Mutating a Minibinder Against a Putative Pterin-4-alpha-carbinolamine Dehydratase

The surface covered by the binder was mostly one face of a target helix, where exposed phenylalanines lay among smaller and charged side chains, together with a neighbouring loop and a strand bearing a tryptophan. The target was a putative pterin-4-alpha-carbinolamine dehydratase from Flavobacteriaceae, possibly a single domain of the protein, and the binder was a helical miniprotein of 82 residues.

Target sequence: MTKLDHAQIENLLQELDGWTYANGSIQKSFIFKDFKEAFSIMTRIAFEAEQQNHHPNWENVYNQLTIKLNTHDVGGITQNDFDLATAIEDITSKG

Starting binder sequence: GSDELSAENFETIKDALEAFVETYAEFFPDDDEFVERLEDLLDRMDNNESVSWSDLEEFFSEAGGSDMFRFLFRAFYRAFNS

A model of the two together, with the target as the first chain:
């Protein structure tokens, strides 16, 4: 598993809408209609994370969800972070 | 307070659990035992039997065995007890 350099991160971020790189993580905040929608989306993200064996750092307050991704074992960002971010975008765009 | 699910929220909680089990079965098709236990819980709710937040916490903590499912339970609990 290879730590990505800054240029690689910036290139991959161009393929994602609303994700930013800061403080060693890529992150995005989501606002949903209500808690029911947020919980449904979080449930699908949780199962996807278990399937990929890669887990987000996240916070939820009612209809708001903030997701931060990094690869702790390498102290940076890897393709695994972008793979999960892509899956999250697929989940949230269909919801 | 109470550890029992409120009658007011009972149907909403049941609907959310039905959606959860459908999603769980999609991602973990080989875990028939967990799905069967959750379906048994849903049957209890359909028969207006007492179901507790402790019962629900157990099912979420058994799902995959990770902190992520415990986080989901806390979000779920807060939605109905805040």
């Amino acid at each position: 598993m290879t730590k990505l350099d800054h240029a690689q991160i910036e290139n991959l971020l161009q393929e994602l809408d609303g994700w930013t790189y800061a403080n060693g993580s890529i992150q995005k905040s989501f606002i949903f209609k209500d808690f029911k929608e947020a919980f449904s989306i979080m449930t699908r993200i949780a199962f996807e994370a278990e399937q990929q064996n890669h887990h987000p750092n996240w916070e939820n307050v009612y209809n708001q969800l903030t997701i931060k991704l990094n690869t702790h074992d390498v102290g940076g960002i890897t393709q695994n972070d972008f793979d999960l971010a892509t899956a999250i975008e697929d989940i949230t765009s269909k919801g | 307070g109470s550890d029992e699910l409120s009658a007011e929220n009972f149907e909403t909680i049941k609907d959310a659990l039905e959606a959860f089990v459908e999603t769980y079965a999609e991602f973990f098709p080989d875990d028939d035992e967990f799905v069967e236990r959750l379906e048994d819980l849903l049957d209890r709710m359909d028969n207006n039997e007492s179901v507790s937040w402790s019962d629900l916490e157990e099912f979420f903590s058994e799902a995959g065995g990770s902190d992520m499912f415990r986080f989901l339970f806390r979000a779920f609990y807060r939605a109905f007890n805040s």

In the starting design, helix 1 of the binder lay against target T43, R44 and F47. Helix 4 ran alongside it, reaching from target F35 and F39 to E50 and W58. All structures and binding effects described here were computed, and none is an experimental result. Each mutant was made from the best design so far and compared with it.

1. The double mutation M68→H and A75→F was predicted to weaken binding. In helix 4 of the binder, M68 had rested among target A46, H55, P56 and W58, while A75 had touched target F35. The mutant could not be placed on the target with confidence. A rigid, polar histidine may have been a poor substitute for flexible methionine, or phenylalanine may have been too large for the alanine site, but the two effects could not be separated.

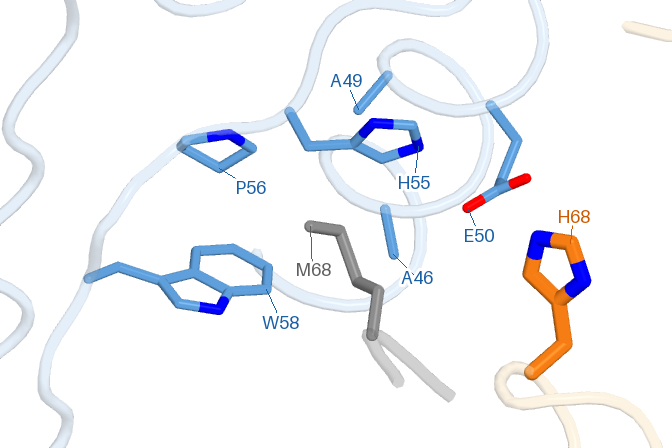
Binder M68→H laid onto the earlier design's pose, with the old side chain in gray, the new one in orange, and target A46, A49, E50, H55, P56 and W58 in blue. Each close-up shows one of several predicted models, with close polar atoms joined by dashes; the text goes by what most predictions agree on, which may be fewer bonds.

2. T23→I, in helix 1, was predicted to boost binding. The threonine had sat against target T43, R44 and F47, and isoleucine kept these neighbours while extending to S40. Binder F80 also came to rest on target F35. Isoleucine is branched like threonine but larger and wholly nonpolar, which probably suited the F47 ring and the hydrocarbon part of R44. The mutation was kept.

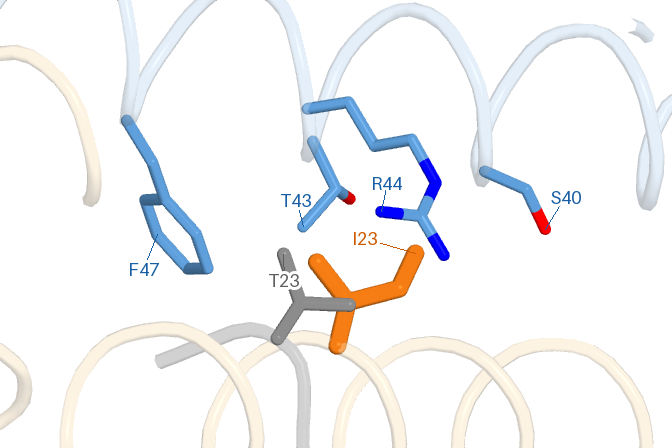
Binder T23→I beside target S40, T43, R44 and F47.

3. With F71→I and A79→V, predicted binding was greatly reduced. In the best design so far, binder F71 only grazed target W58, and binder A79 lay on target F35. No reliable bound arrangement emerged for the mutant. Both new residues branch at the beta carbon, which helices tend to disfavor, so helix 4 may have been strained, though neither mutation was examined alone.

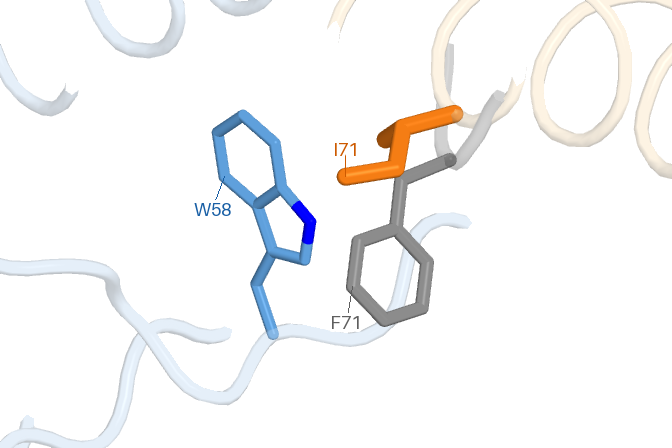
Binder F71→I near target W58, superimposed on the earlier design's pose.

4. The mutant carrying A16→L and L72→F was expected to be a much weaker binder. In helix 1, A16 had scarcely reached target F39, whereas leucine met both K36 and F39. In helix 4, L72 had nestled among target F39, M42, T43 and A46, and phenylalanine exchanged M42 for F47. Binder M68 also shifted toward target F47 and away from H55 and W58, and binder F60 lost target F39. A new backbone hydrogen bond between binder F27 and target Q51 did not compensate. The larger ring may have displaced its neighbours, but this mutant alone could not show which mutation was responsible.

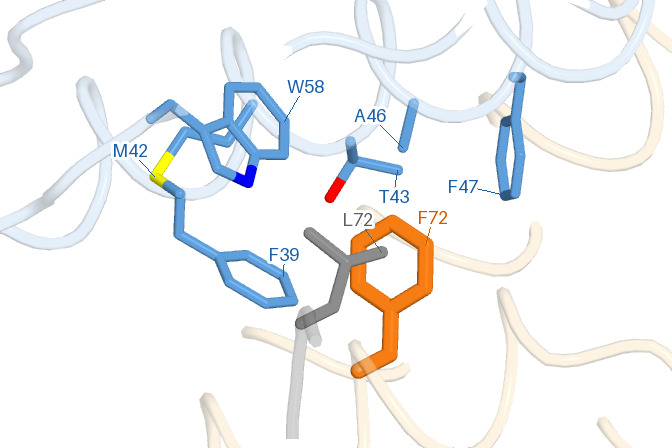
Binder L72→F among target F39, M42, T43, A46, F47 and W58.

5. L72→V was predicted to diminish binding. Valine retained target F39 but no longer reached M42, T43 or A46. In addition, binder F20 lost target F47, and binder F27 lost target Q51. Since valine is also hydrophobic, the likely problem was its length, which left a gap near the middle of the interface.

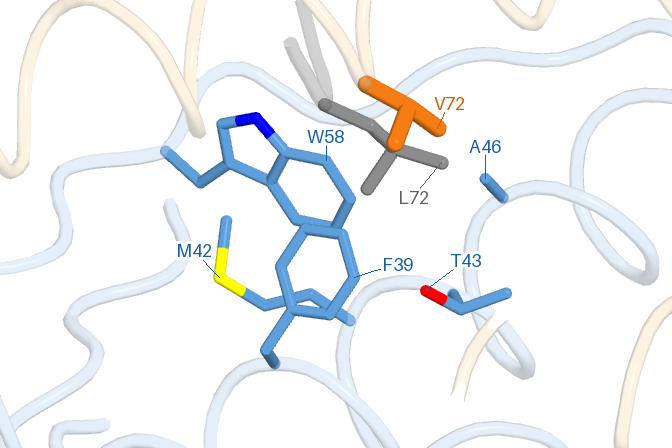
Binder L72→V with target F39, M42, T43, A46 and W58.

6. Combining E26→S with F28→V was predicted to weaken binding sharply. Binder E26, in helix 1, had formed a salt bridge with target R44, and F28, in the following loop, had leaned on target F47. The position of the mutant on the target was uncertain. Serine removed the negative charge and valine removed an aromatic ring, so either loss, or both, could have been the cause.

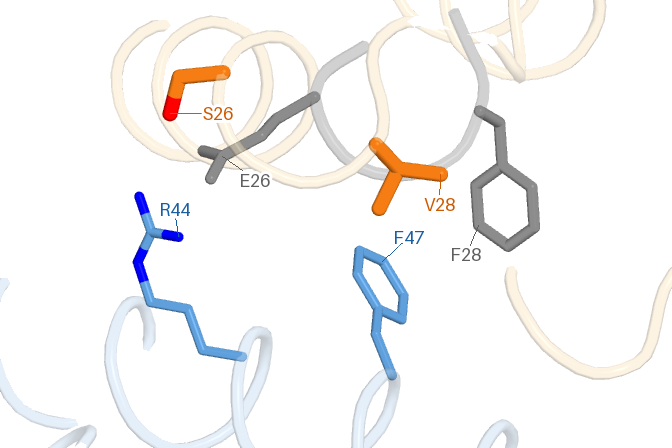
Binder F28→V and E26→S overlaid on the earlier design's pose, with target R44 and F47.

7. After F69→Y, predicted binding was essentially unchanged. This helix 4 residue touched target F47 both as phenylalanine and as tyrosine. The added hydroxyl group apparently found room without gaining a useful partner, and F69 was retained.

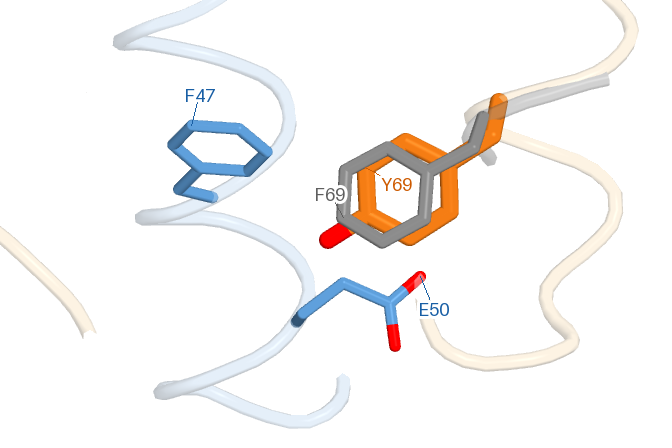
Binder F69→Y next to target F47 and E50.

8. A16→L on its own was predicted to strengthen binding. Where alanine had only brushed target F39, leucine settled against F35, K36 and F39. Binder F27 gained target R44, and binder A75 gained target F35 as binder F76 and F80 lost it. The longer side chain probably filled unused space beside the target's aromatic rings and the hydrocarbon stem of its lysine. This result also pointed to L72→F as the harmful change in mutant 4. L16 was carried forward.

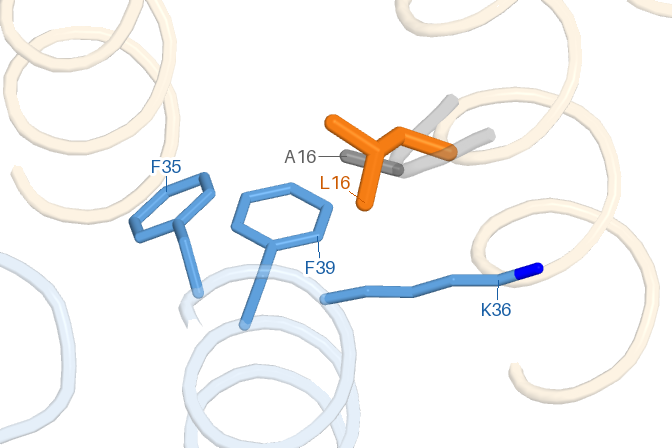
Binder A16→L facing target F35, K36 and F39.

9. L72→V, now made in the design containing L16, was expected to give a much weaker binder. Once again valine held target F39 and gave up M42, T43 and A46. Binder S66, F69 and A75 picked up target E50, A46 and M42, respectively, but binder F27 lost target R44 and E48. With valine apparently too short and phenylalanine probably too bulky, this site seemed to select for the shape of leucine.

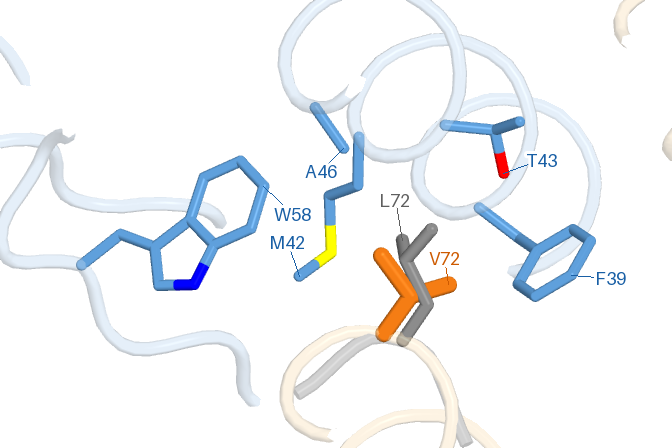
Binder L72→V in the L16 design, with target F39, M42, T43, A46 and W58.

10. Y24→H was predicted to diminish binding greatly. The tyrosine, in helix 1, had lain against target F47, and the mutant had no well-defined position on the target. Histidine is shorter and has a more polar ring, so it may have failed to fill the tyrosine's place among the binder side chains surrounding target F47.

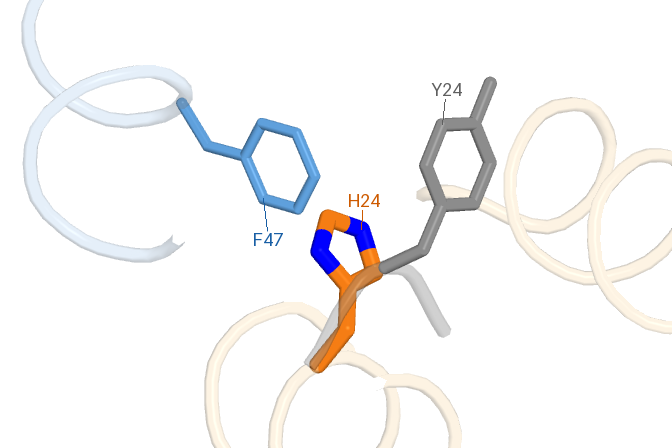
Binder Y24→H near target F47, laid onto the earlier design's pose.

11. With A19→D and G64→P, predicted binding was improved. In helix 1, A19 had just skimmed target S40, and aspartate made a similarly faint approach to K36. Position 64, in a binder loop, had no lasting contact with the target before or after. The contacts therefore did not explain the gain. Aspartate may have been attracted to the lysine's positive charge, or proline may have stiffened the loop. Both mutations were kept, with their separate contributions unknown.

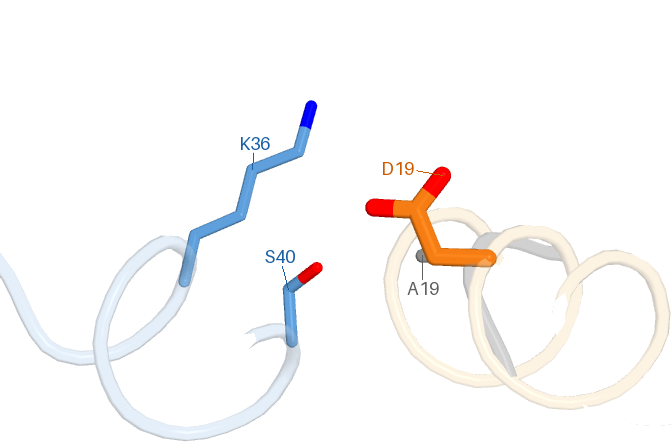
Binder A19→D with target K36 and S40.

12. Y24→F was predicted to weaken binding severely. Phenylalanine preserved the ring that had touched target F47, yet the mutant could not be positioned reliably. The contacts with the target revealed no role for the missing hydroxyl group. Because both histidine and phenylalanine fared badly, the whole tyrosine side chain may have been needed, perhaps to support the binder's own fold.

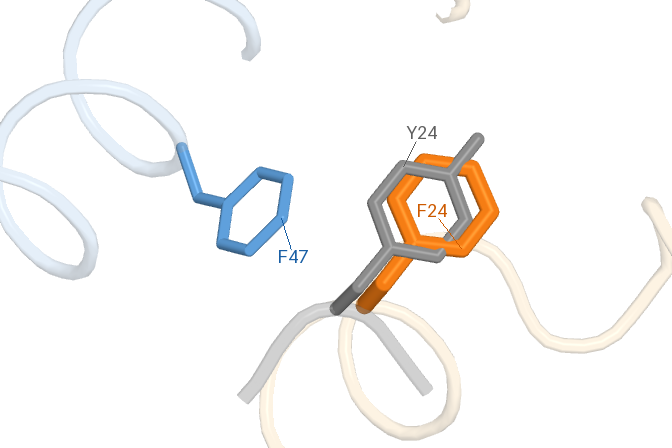
Binder Y24→F beside target F47.

13. The pair E26→Y and F80→Y was expected to make a far weaker binder. Binder E26 had been paired with target R44, while F80, near the end of helix 4, had only lightly touched target F35. No trustworthy complex was obtained. As in mutant 6, the charge needed for the salt bridge was gone, which suggested that it mattered. In both cases, however, a second mutation could have contributed.

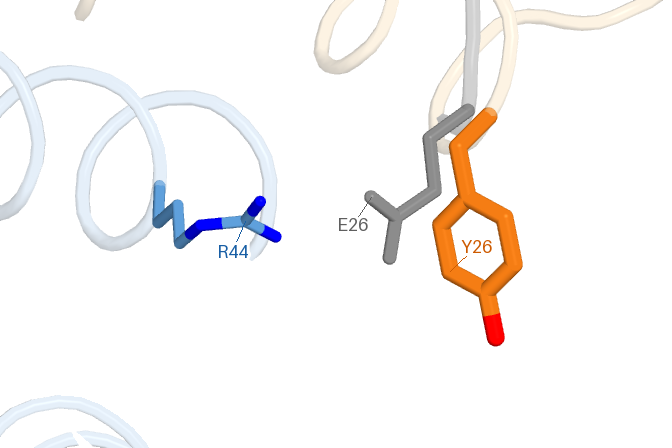
Binder E26→Y near target R44, superimposed on the earlier design's pose.

14. F27→V greatly reduced predicted binding. At the end of helix 1, the phenylalanine had spread across target R44, F47, E48 and Q51, with a backbone hydrogen bond to Q51. Valine kept only F47, and the hydrogen bond disappeared. A broad ring was probably needed to cover the stems of these long polar side chains.

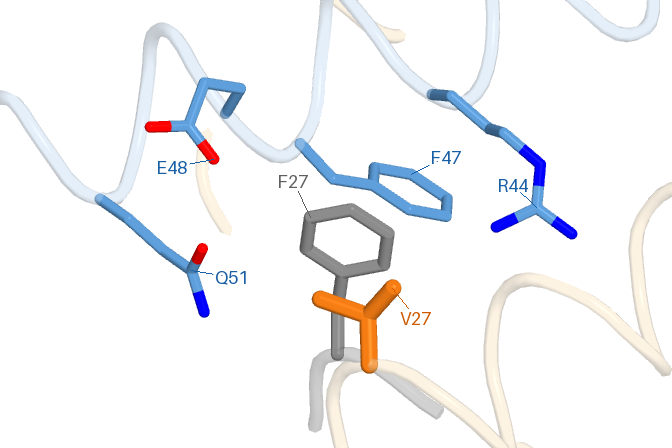
Binder F27→V with target R44, F47, E48 and Q51.

15. F69→H left predicted binding about the same. Histidine lay against target F47, as phenylalanine and tyrosine had. This binder position thus seemed to accept rings of quite different polarity, in contrast to position 24, which touched the same target residue. F69 again stayed in place.

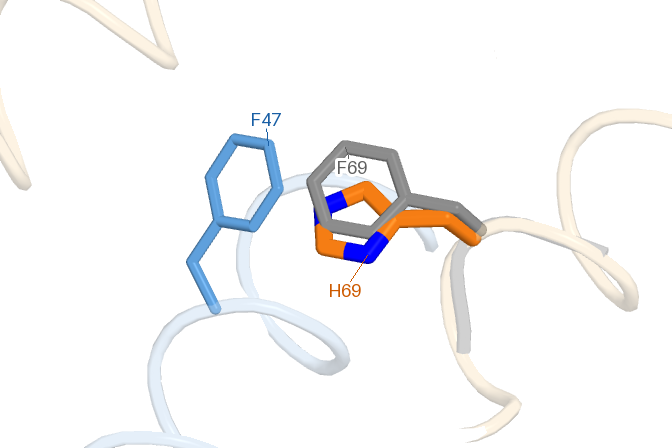
Binder F69→H next to target F47.

16. I23→Q was predicted to diminish binding steeply. Isoleucine had fitted between target S40, T43, R44 and F47, whereas the glutamine mutant had no convincing placement. Burying an amide without good hydrogen bond partners is costly. The apparent order at this binder position, isoleucine over threonine over glutamine, was consistent with a preference for a compact, nonpolar side chain.

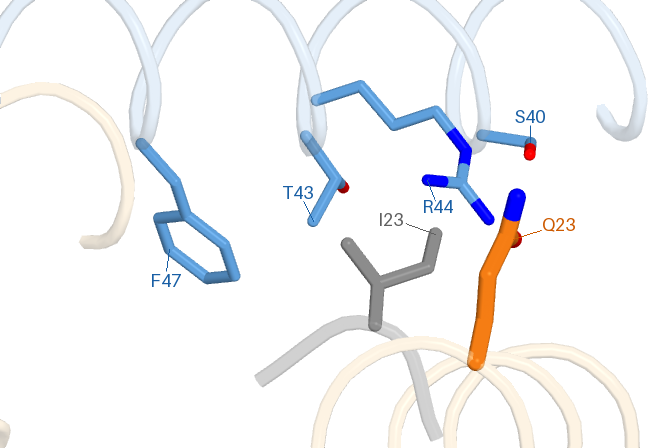
Binder I23→Q overlaid on the earlier design's pose, with target S40, T43, R44 and F47.

17. The mutant with F27→Y and F76→M was expected to be a stronger binder. Tyrosine preserved the contacts with target R44, F47, E48 and Q51, including the backbone hydrogen bond. In helix 4, F76 had touched target F39, and methionine reached F35 as well. Binder A79 gained target Y62, while binder L72 lost target A46. Flexible methionine may have adapted better to the target's rings, and tyrosine may have suited its polar surroundings, but neither was tested alone. Both were carried forward.

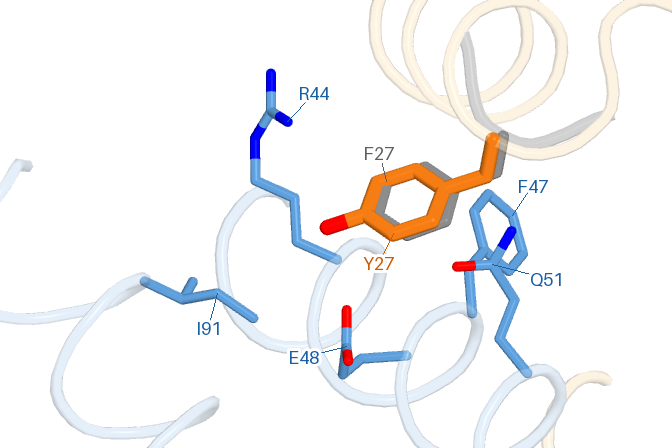
Binder F27→Y among target R44, F47, E48, Q51 and I91.

18. F20→I made no appreciable difference to predicted binding. In helix 1, phenylalanine had spanned target F39, T43 and F47, whereas isoleucine touched only F39. The contacts did not explain why this loss was tolerated, although neighbouring binder residues also covered target T43 and F47. F20 was retained.

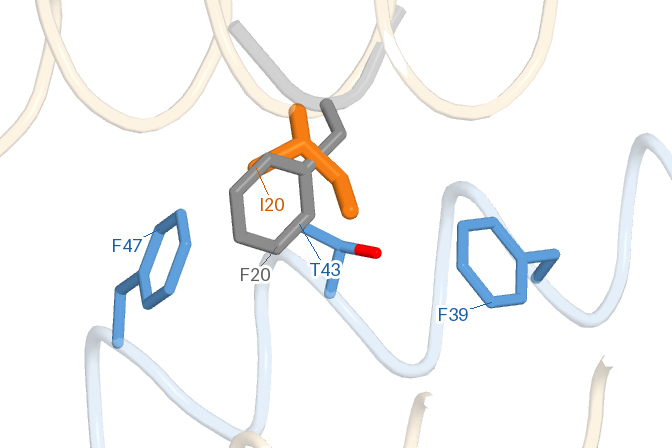
Binder F20→I with target F39, T43 and F47.

19. M68→L together with A75→N was predicted to weaken binding. Leucine kept methionine's contacts with target A46, E50, H55 and W58 but lost P56. Asparagine left target F35, which alanine had touched, and met N60 instead. Shorter reach at binder position 68 or added polarity at 75 could account for the decline. As in mutant 1, the two positions changed together, so the cause remained unresolved.

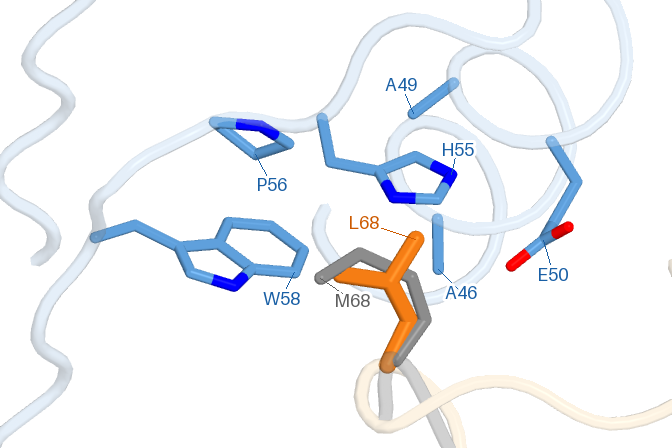
Binder M68→L among target A46, A49, E50, H55, P56 and W58.

The best design overall was mutant 17, which carried A16→L, A19→D, T23→I, F27→Y, G64→P and F76→M. It was expected to be a much stronger binder than the starting design, and its interface was modelled with confidence.

Final binder sequence: GSDELSAENFETIKDLLEDFVEIYAEYFPDDDEFVERLEDLLDRMDNNESVSWSDLEEFFSEAPGSDMFRFLFRAMYRAFNS

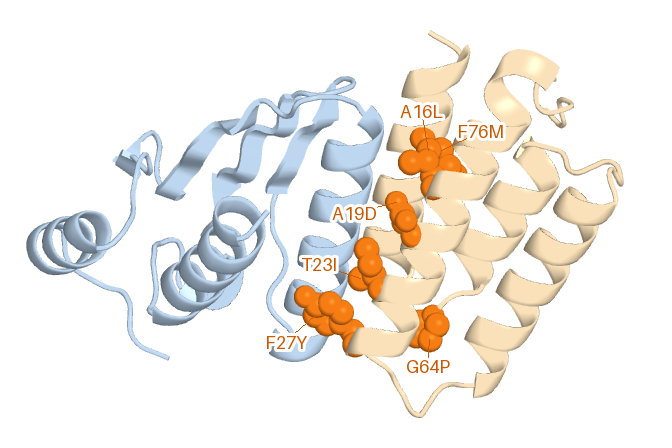
The whole final complex, with the target in pale blue, the binder in pale orange, and side chains that differ from the start as orange spheres.

The predictions favored a binder that covered the target helix from F35 to Q51 with closely fitted, largely hydrophobic side chains. In helix 1 of the binder, this meant leucine at 16 against target F35, K36 and F39, isoleucine at 23 between target T43, R44 and F47, tyrosine specifically at 24, and a broad aromatic ring at 27. In helix 4, it meant leucine at 72 against target F39, M42 and T43.

Evidence from paired mutations was less direct. It supported keeping binder E26 opposite target R44, F28 on target F47, M68 and F71 beside target W58, and alanines at 75 and 79 near target F35. It also supported adopting binder D19, P64 and M76. Binder positions 20 and 69 tolerated the replacements tried. The predictions argued against shortening binder residues 27 or 72, placing a polar group at 23, replacing Y24 and, less certainly, enlarging 72 or removing the charge at 26.